User: The target is an MSP domain-containing protein from the PACMAD clade, possibly just one domain of it: MLGIEPLELHFPSELGNGISRCVELTNDTDSYFAFIISPSNSSAPAYEAQPNKGIVPPRRKHSVTITLLPSPETALPHGSYKLYVLSTRVDGDCLRDEDITEDLFDEDVDKVDLNITRKSKVEKIVRHK

The starting design is a nanobody: ELQLVESGGGLVQAGGSLTVSCAASGRNFSLYNLGWSRQAPGKERELVAVITDDGITYYADTVKGRFTISRDNAKNTLYLQMNSLKPEDTAMYYCAARLIFGSPFRYWGQGTQVTVSG

This is the structural model for those sequences.
């Protein structure tokens, strides 16, 4: 099972041309692991993952950069969203990213939530007695 | 390997109701996005309903308000409750599964026939 840190990514309300956050995948085992980054549902924010899939060799770490995009088709409302990190053990003969397809995720699949929170630009607190 | 088997199809009169089921065998049922597609004779396959692994549902406009998709992860079973059936709902109904939301469905059943008369 891959270690994943952090599990929660915080983004500001202003995205500019895109704002990025890093996630580190850690393989503390003697096995190869494949991973894919997947949205949890159709309302997931517009994002880019670089890389969105890959192989983590034994005893190695791998960085993933998540970028939230400001485009109108992908406007992110304030709040929380989820991506999934899907991972599975492989025999090490899958050496290229292009060889990583859904087919590999057949048995002993781990699915870990990667929570995305975007801050409100202004939060108005109304207090009543 | 996830395997899917549909059941519960049959002949029903227009305005009637029917529930079709899909029994899954294999590992990791709860991780999959599940769906129902249908194919009428001479037509292309049409996605009817989807339910995600975390329970979010989507429906084609042609069935919205009449059909309900649901899943029971304890029984490895997917359901489609069809109400207010119309002759144009006549089709072979297929259950399907995918692991990655938004990807093509990878696993398919053999289908169950639903025929709406009148």
């Amino acid at each position: 099972m891959l270690g994943i840190e952090p599990l929660e990514l915080h983004f500001p309300s202003e995205l500019g041309n895109g704002i990025s956050r890093c996630v580190e995948l850690t393989n503390d085992t003697d096995s190869y692991f494949a991973f894919i980054i997947s949205p949890s549902n159709s309302s997931a924010p517009a994002y880019e993952a670089q890389p969105n899939k890959g192989i983590v060799p034994p005893r190695r770490k791998h960085s993933v950069t998540i970028t939230l995009l400001p485009s109108p088709e992908t406007a992110l409302p304030h709040g929380s969203y989820k991506l999934y990190v899907l991972s599975t053990r492989v025999d090490g003969d899958c050496l290229r990213d292009e060889d990583i397809t859904e087919d590999l995720f057949d048995e002993d699949v781990d699915k870990v939530d990667l929570n995305i929170t975007r801050k409100s630009k202004v939060e108005k607190i109304v207090r009543h007695k | 390997e996830l395997q899917l088997v549909e059941s519960g199809g049959g002949l029903v009169q227009a305005g009637g109701s029917l529930t079709v089921s899909c029994a899954a065998s294999g590992r990791n049922f709860s991780l999959y996005n599940l769906g129902w597609s249908r194919q009428a004779p001479g037509k292309e396959r049409e996605l009817v309903a989807v339910i995600t692994d975390d329970g979010i549902t989507y429906y084609a406009d042609t069935v919205k308000g009449r059909f309900t998709i649901s899943r029971d992860n304890a029984k490895n079973t997917l359901y489609l409750q069809m109400n207010s059936l119309k002759p144009e709902d006549t089709a072979m109904y297929y259950c399907a599964a995918r692991l990655i939301f938004g990807s093509p469905f990878r696993y398919w059943g053999q289908g169950t026939q639903v025929t709406v008369s009148g």

How does it sit on the target?

Model: All three CDR loops take part. Numbering runs sequentially along each chain, without an antibody scheme. In CDR1, L31 rests against the target's V109 and K111. In CDR2, D53 hydrogen-bonds to target Y84 and forms a salt bridge with target K111, while Y58 hydrogen-bonds to target S42.

In CDR3, L99, I100 and R106 meet the target helix carrying E102, D103 and F105, and F101 lies against the target loop at N41 and S42. All structures and binding effects here are computed predictions, not measurements.

User: What does the swap R106D do?

Model: Binder R106 lies against target D103 and forms a salt bridge with it. With aspartate there, the candidate ranks far lower than the starting design, which remains the parent. No reliable pose emerges, but the likely trouble is a negative charge facing an acidic helix.

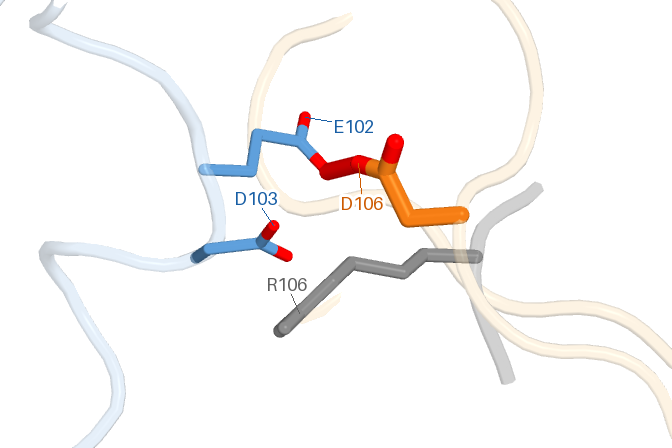
Binder swap R106D near target E102 and D103, with the old side chain gray, the new one orange and target residues blue. The close-ups each come from a single predicted structure, whose polar contacts are dashed; the discussion ignores those that don't recur across predictions.

User: How about N28W, Y58S and P104Q together?

Model: N28 in CDR1 skims target residues D106 to V109, Y58 hydrogen-bonds to the side chain and backbone of target S42, and P104 in CDR3 grazes target E102. The trio is predicted to diminish binding and is dropped. Its placement on the target is uncertain. Losing the tyrosine's reach to S42 could matter, though no single swap can be blamed.

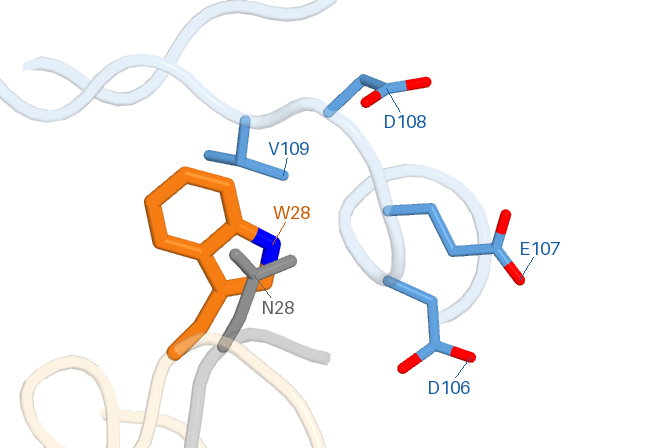
Binder swap N28W beside target D106, E107, D108 and V109.

User: And R98N?

Model: R98, in CDR3, makes only glancing contact with target E102. This candidate ranks higher and becomes the parent. Asparagine is just as peripheral, but binder F101 now also rests on target P39. The benefit may be indirect, with a smaller, neutral residue letting CDR3 settle differently.

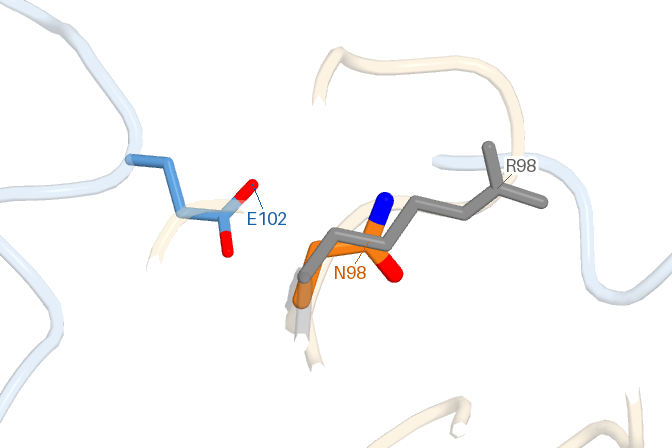
Binder swap R98N with target E102.

User: What happens with F101L?

Model: The ring of binder F101 spreads along the target loop from P39 to S42. The leucine version is expected to be a much weaker binder, so phenylalanine stays. There is no dependable pose to inspect. Leucine is also hydrophobic, which suggests that this loop needs the broad, flat surface of a ring.

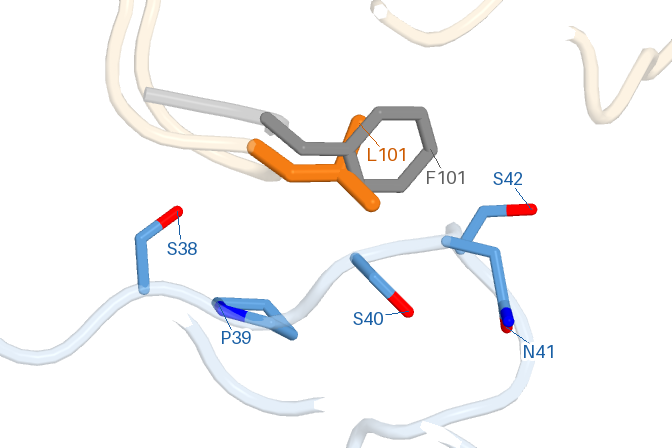
Binder swap F101L against target S38 through S42.

User: What about combining R27N, L31Q and Y107H?

Model: In CDR1, R27 forms a salt bridge with target D108, and L31 leans on target V109 and K111. Y107, in CDR3, just brushes target D106. The combination is predicted to boost binding, and all three swaps pass into the parent.

N27 gives up the bridge and only grazes target E107, while H107 remains marginal at target D106. Q31 hydrogen-bonds to the backbone of target V109 and lies against K111, bonding to it through its own backbone. Elsewhere, binder Y32 gains a hydrogen bond to target D106, and target E102 gains a hydrogen bond from binder S103 and a salt bridge from binder R106. This wider polar network plausibly helps, but the credit cannot be divided from this comparison.

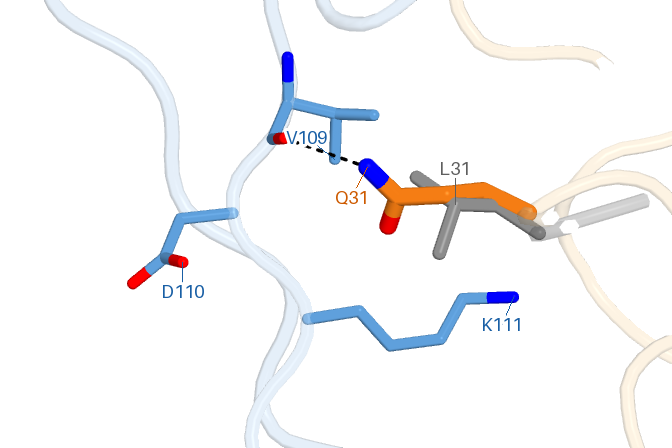
Binder swap L31Q beside target V109, D110 and K111.

User: How does N28R fare?

Model: Binder N28 still only skirts the target stretch from D106 to V109. Arginine ranks far lower, and the parent is unchanged. R28 hydrogen-bonds to the backbone of target V109, while binder Q31 loses its bond there. Binder L99 loses its backbone bond to target E102, and binder D54 trades its salt bridge with target K82 for hydrogen bonds to S40 and N41. The long side chain seems to displace an existing partner and shift the wider interface.

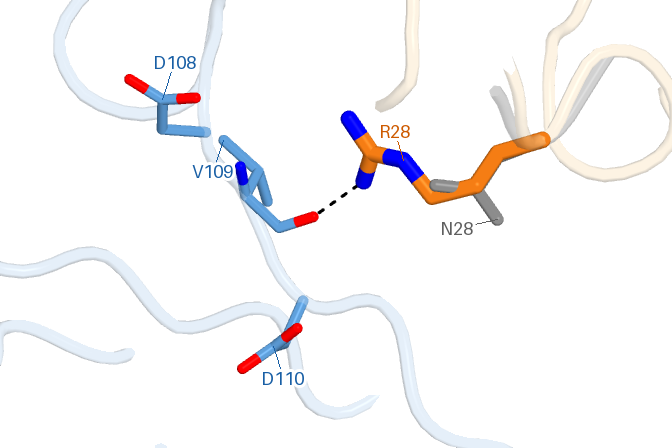
Binder swap N28R near target D108, V109 and D110, with the old binder laid onto the new pose.

User: What if D54K, I100L and R106V come together?

Model: D54 in CDR2 pairs with target K82, I100 sits against target I36 and E102, and R106 now bridges to target E102 and D106. Binding is predicted to diminish sharply, so none is kept. The complex cannot be modelled with confidence. Putting lysine near lysine and removing a positive charge from the acidic helix both look unfavorable, but their effects cannot be separated from leucine's change of shape.

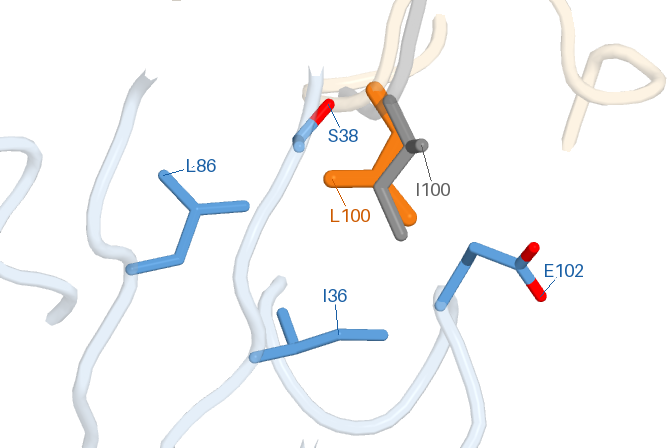
Binder swap I100L among target I36, S38, L86 and E102.

User: What does Q31N do?

Model: Binder Q31 bonds to the backbone of target V109 and also contacts K111. The candidate ranks about level with the parent, which keeps glutamine. Asparagine, one carbon shorter, retains the packing and backbone bond with K111 but loses the V109 bond. That bond alone apparently contributes little.

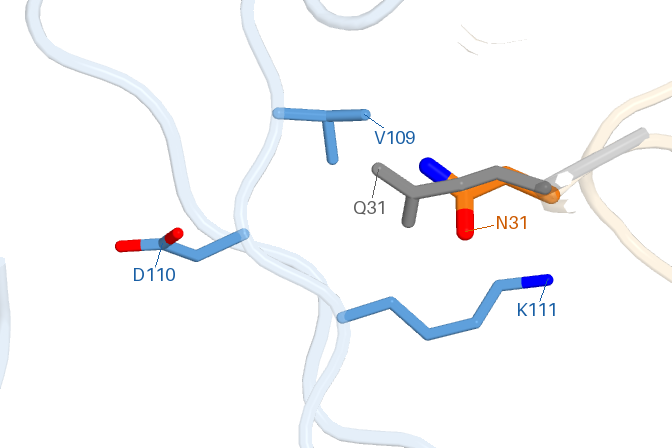
Binder swap Q31N with target V109, D110 and K111.

User: And I100K?

Model: Binder I100 nestles against I36 on a target strand and E102 on the helix. Lysine is expected to make a far weaker binder and is not adopted. No trustworthy pose is available. Although the glutamate offers an opposite charge, this spot probably needs compact, nonpolar packing, and partly burying a charge would be costly.

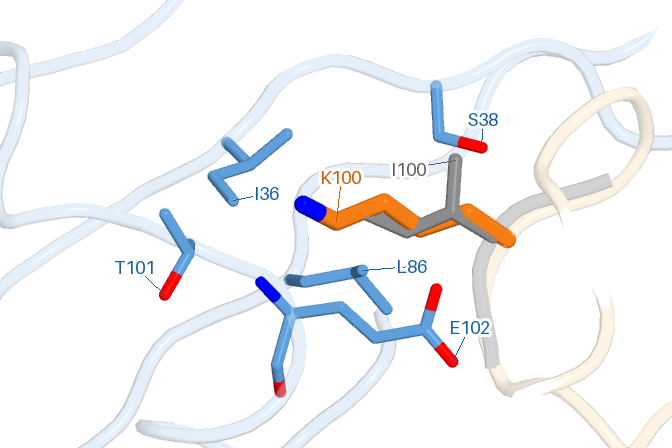
Binder swap I100K, laid onto the parent's pose, with target I36, S38, L86, T101 and E102.

User: What comes of Y32F?

Model: Y32, in CDR1, hydrogen-bonds to target D106. Removing its hydroxyl is predicted to diminish binding greatly, so tyrosine stays. Phenylalanine hardly reaches D106, binder R106 loses its salt bridge to that same residue, and binder Q31 loses its bond to target V109. The hydroxyl may organize several neighboring contacts.

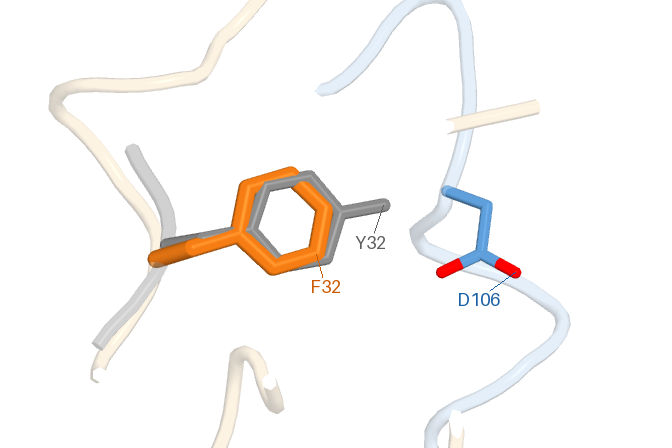
Binder swap Y32F facing target D106.

User: How about L99R?

Model: Binder L99 presses against target E102 and F105, and its backbone hydrogen-bonds to E102. This candidate ranks much lower and is set aside. Arginine contacts target F105 and D106 and bonds to the latter's backbone, but no longer holds E102. Binder Q31 also loses its bonds to target V109 and K111. Leucine probably fits this part of the helix in a way that keeps both CDR3 and CDR1 seated.

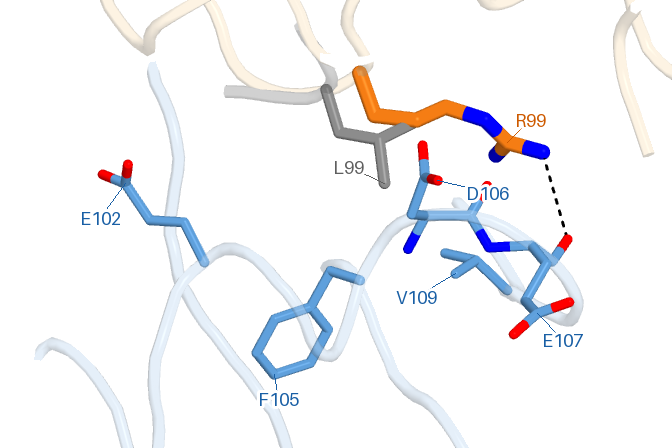
Binder swap L99R near target E102, F105, D106, E107 and V109.

User: What about Q31N, D54E and I56P as a set?

Model: Q31 engages target V109 and K111, D54 pairs with target K82, and I56 in CDR2 touches target N41. A much weaker binder is expected, and the parent stands.

N31 keeps only the K111 contacts, E54 keeps the salt bridge and adds a hydrogen bond to target Y84, and P56 has no lasting contact. Binder Y32 loses its bond to target D106, and binder R106 its bridge to target E102. Since Q31N alone is neutral, suspicion falls on the CDR2 swaps or the combination, perhaps because proline constrains the backbone.

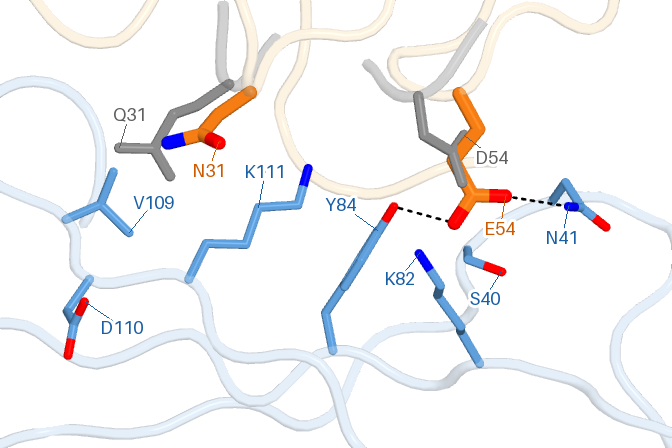
Binder swaps D54E and Q31N with target S40, N41, K82, Y84 and V109 through K111.

User: What does D54S do?

Model: Binder D54 supplies the salt bridge to target K82. Predicted binding is essentially unchanged, and the parent retains aspartate. Serine finds no steady partner, so the bridge seems dispensable, as charge pairs exposed to water often are.

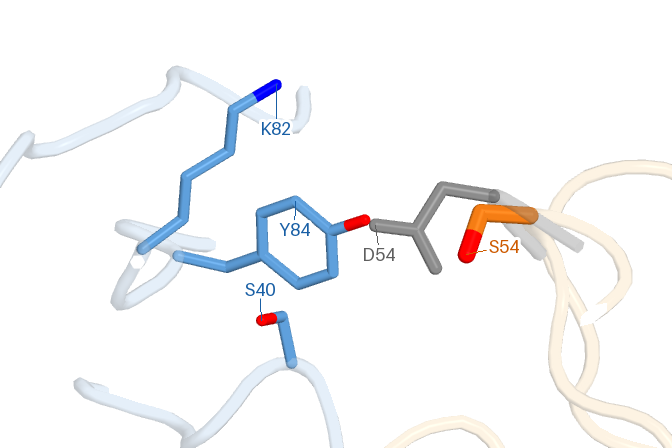
Binder swap D54S near target S40, K82 and Y84.

User: And H107Y?

Model: Binder H107 only brushes target D106. Restoring the original tyrosine ranks far lower, so histidine is kept. Y107 hydrogen-bonds to D106, but binder Y32 loses its own bond there. Binder Q31's bond to target V109 and binder D54's bridge to target K82 also disappear. The larger ring may compete with Y32 and unsettle CDR1.

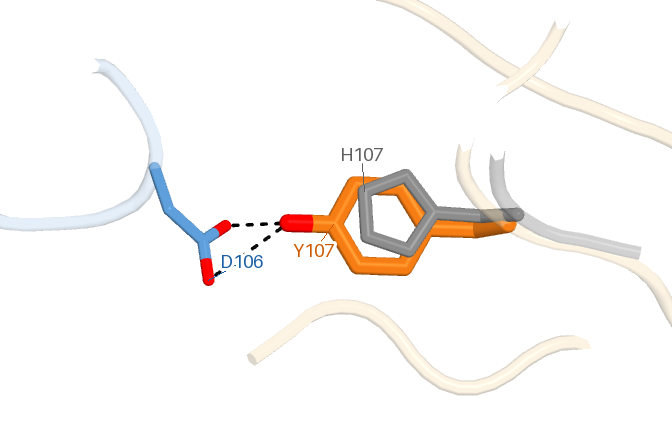
Binder swap H107Y beside target D106.

User: How does Q31K fare?

Model: Binder Q31 hydrogen-bonds to target V109 and K111 and lies against the latter. Lysine is predicted to boost binding, making this candidate the parent. K31 keeps both bonds and now rests on V109. Binder N28 gains a bond to the backbone of target E107, and binder L99 gains a backbone bond to target K111. A long, flexible chain with a polar tip may seat CDR1 more snugly, and its charge may suit this largely acidic loop.

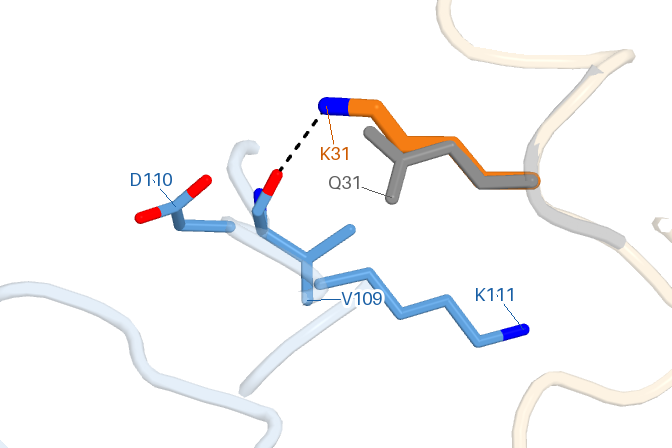
Binder swap Q31K alongside target V109, D110 and K111.

User: What happens with K31I?

Model: Binder K31 lies along target V109 and hydrogen-bonds to both it and K111. Isoleucine ranks far lower, so lysine stays. I31 touches both residues and keeps the backbone bond to K111, but loses the bond to V109. Binder Y32's bond to target D106 and binder L99's to target K111 vanish too. Because asparagine loses the V109 bond harmlessly, the likelier cause is a branched, nonpolar side chain disturbing its neighbors, along with the lost charge.

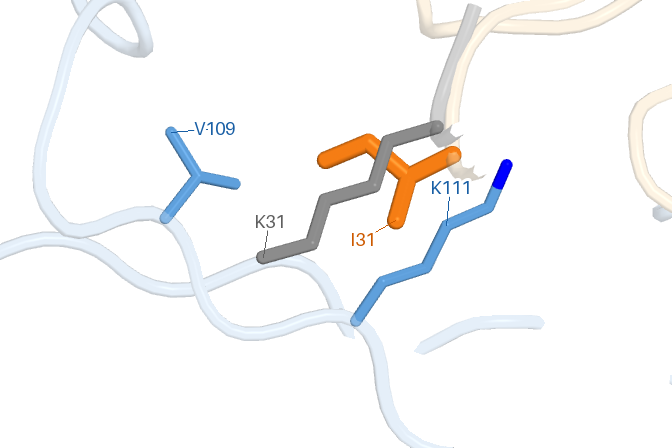
Binder swap K31I against target V109 and K111.

User: Which design comes out best overall?

Model: It carries R27N, L31K, R98N and Y107H and ranks far higher than the start, with a moderately confident predicted interface. Its sequence is: ELQLVESGGGLVQAGGSLTVSCAASGNNFSKYNLGWSRQAPGKERELVAVITDDGITYYADTVKGRFTISRDNAKNTLYLQMNSLKPEDTAMYYCAANLIFGSPFRHWGQGTQVTVSG

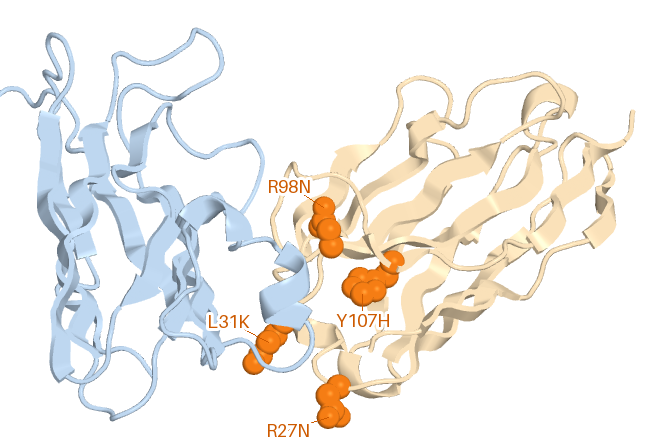
The whole final complex, with the target pale blue, the binder pale orange and side chains that differ from the start as orange spheres.

User: What does this target want from a binder?

Model: The predictions favor a hydrophobic CDR3 center: L99 against target F105 and E102, I100 against target I36, and aromatic F101 across the target's P39 to S42 loop. The acidic helix is best met by binder R106's positive charge and Y32's hydroxyl, with histidine preferred to tyrosine at binder position 107. At binder position 31, lysine leads, followed by glutamine and asparagine, and at 98 asparagine outranks arginine. Binder D53 and Y58 supply polar contacts in both the starting and final designs, though neither is tested alone, while D54 tolerates serine.

The predictions disfavor positive charges at binder positions 99 and 100, leucine at 101, aspartate at 106, isoleucine at 31 and arginine at 28. They also caution against gaining a hydrogen bond at the expense of the existing network around target D106, V109 and K111.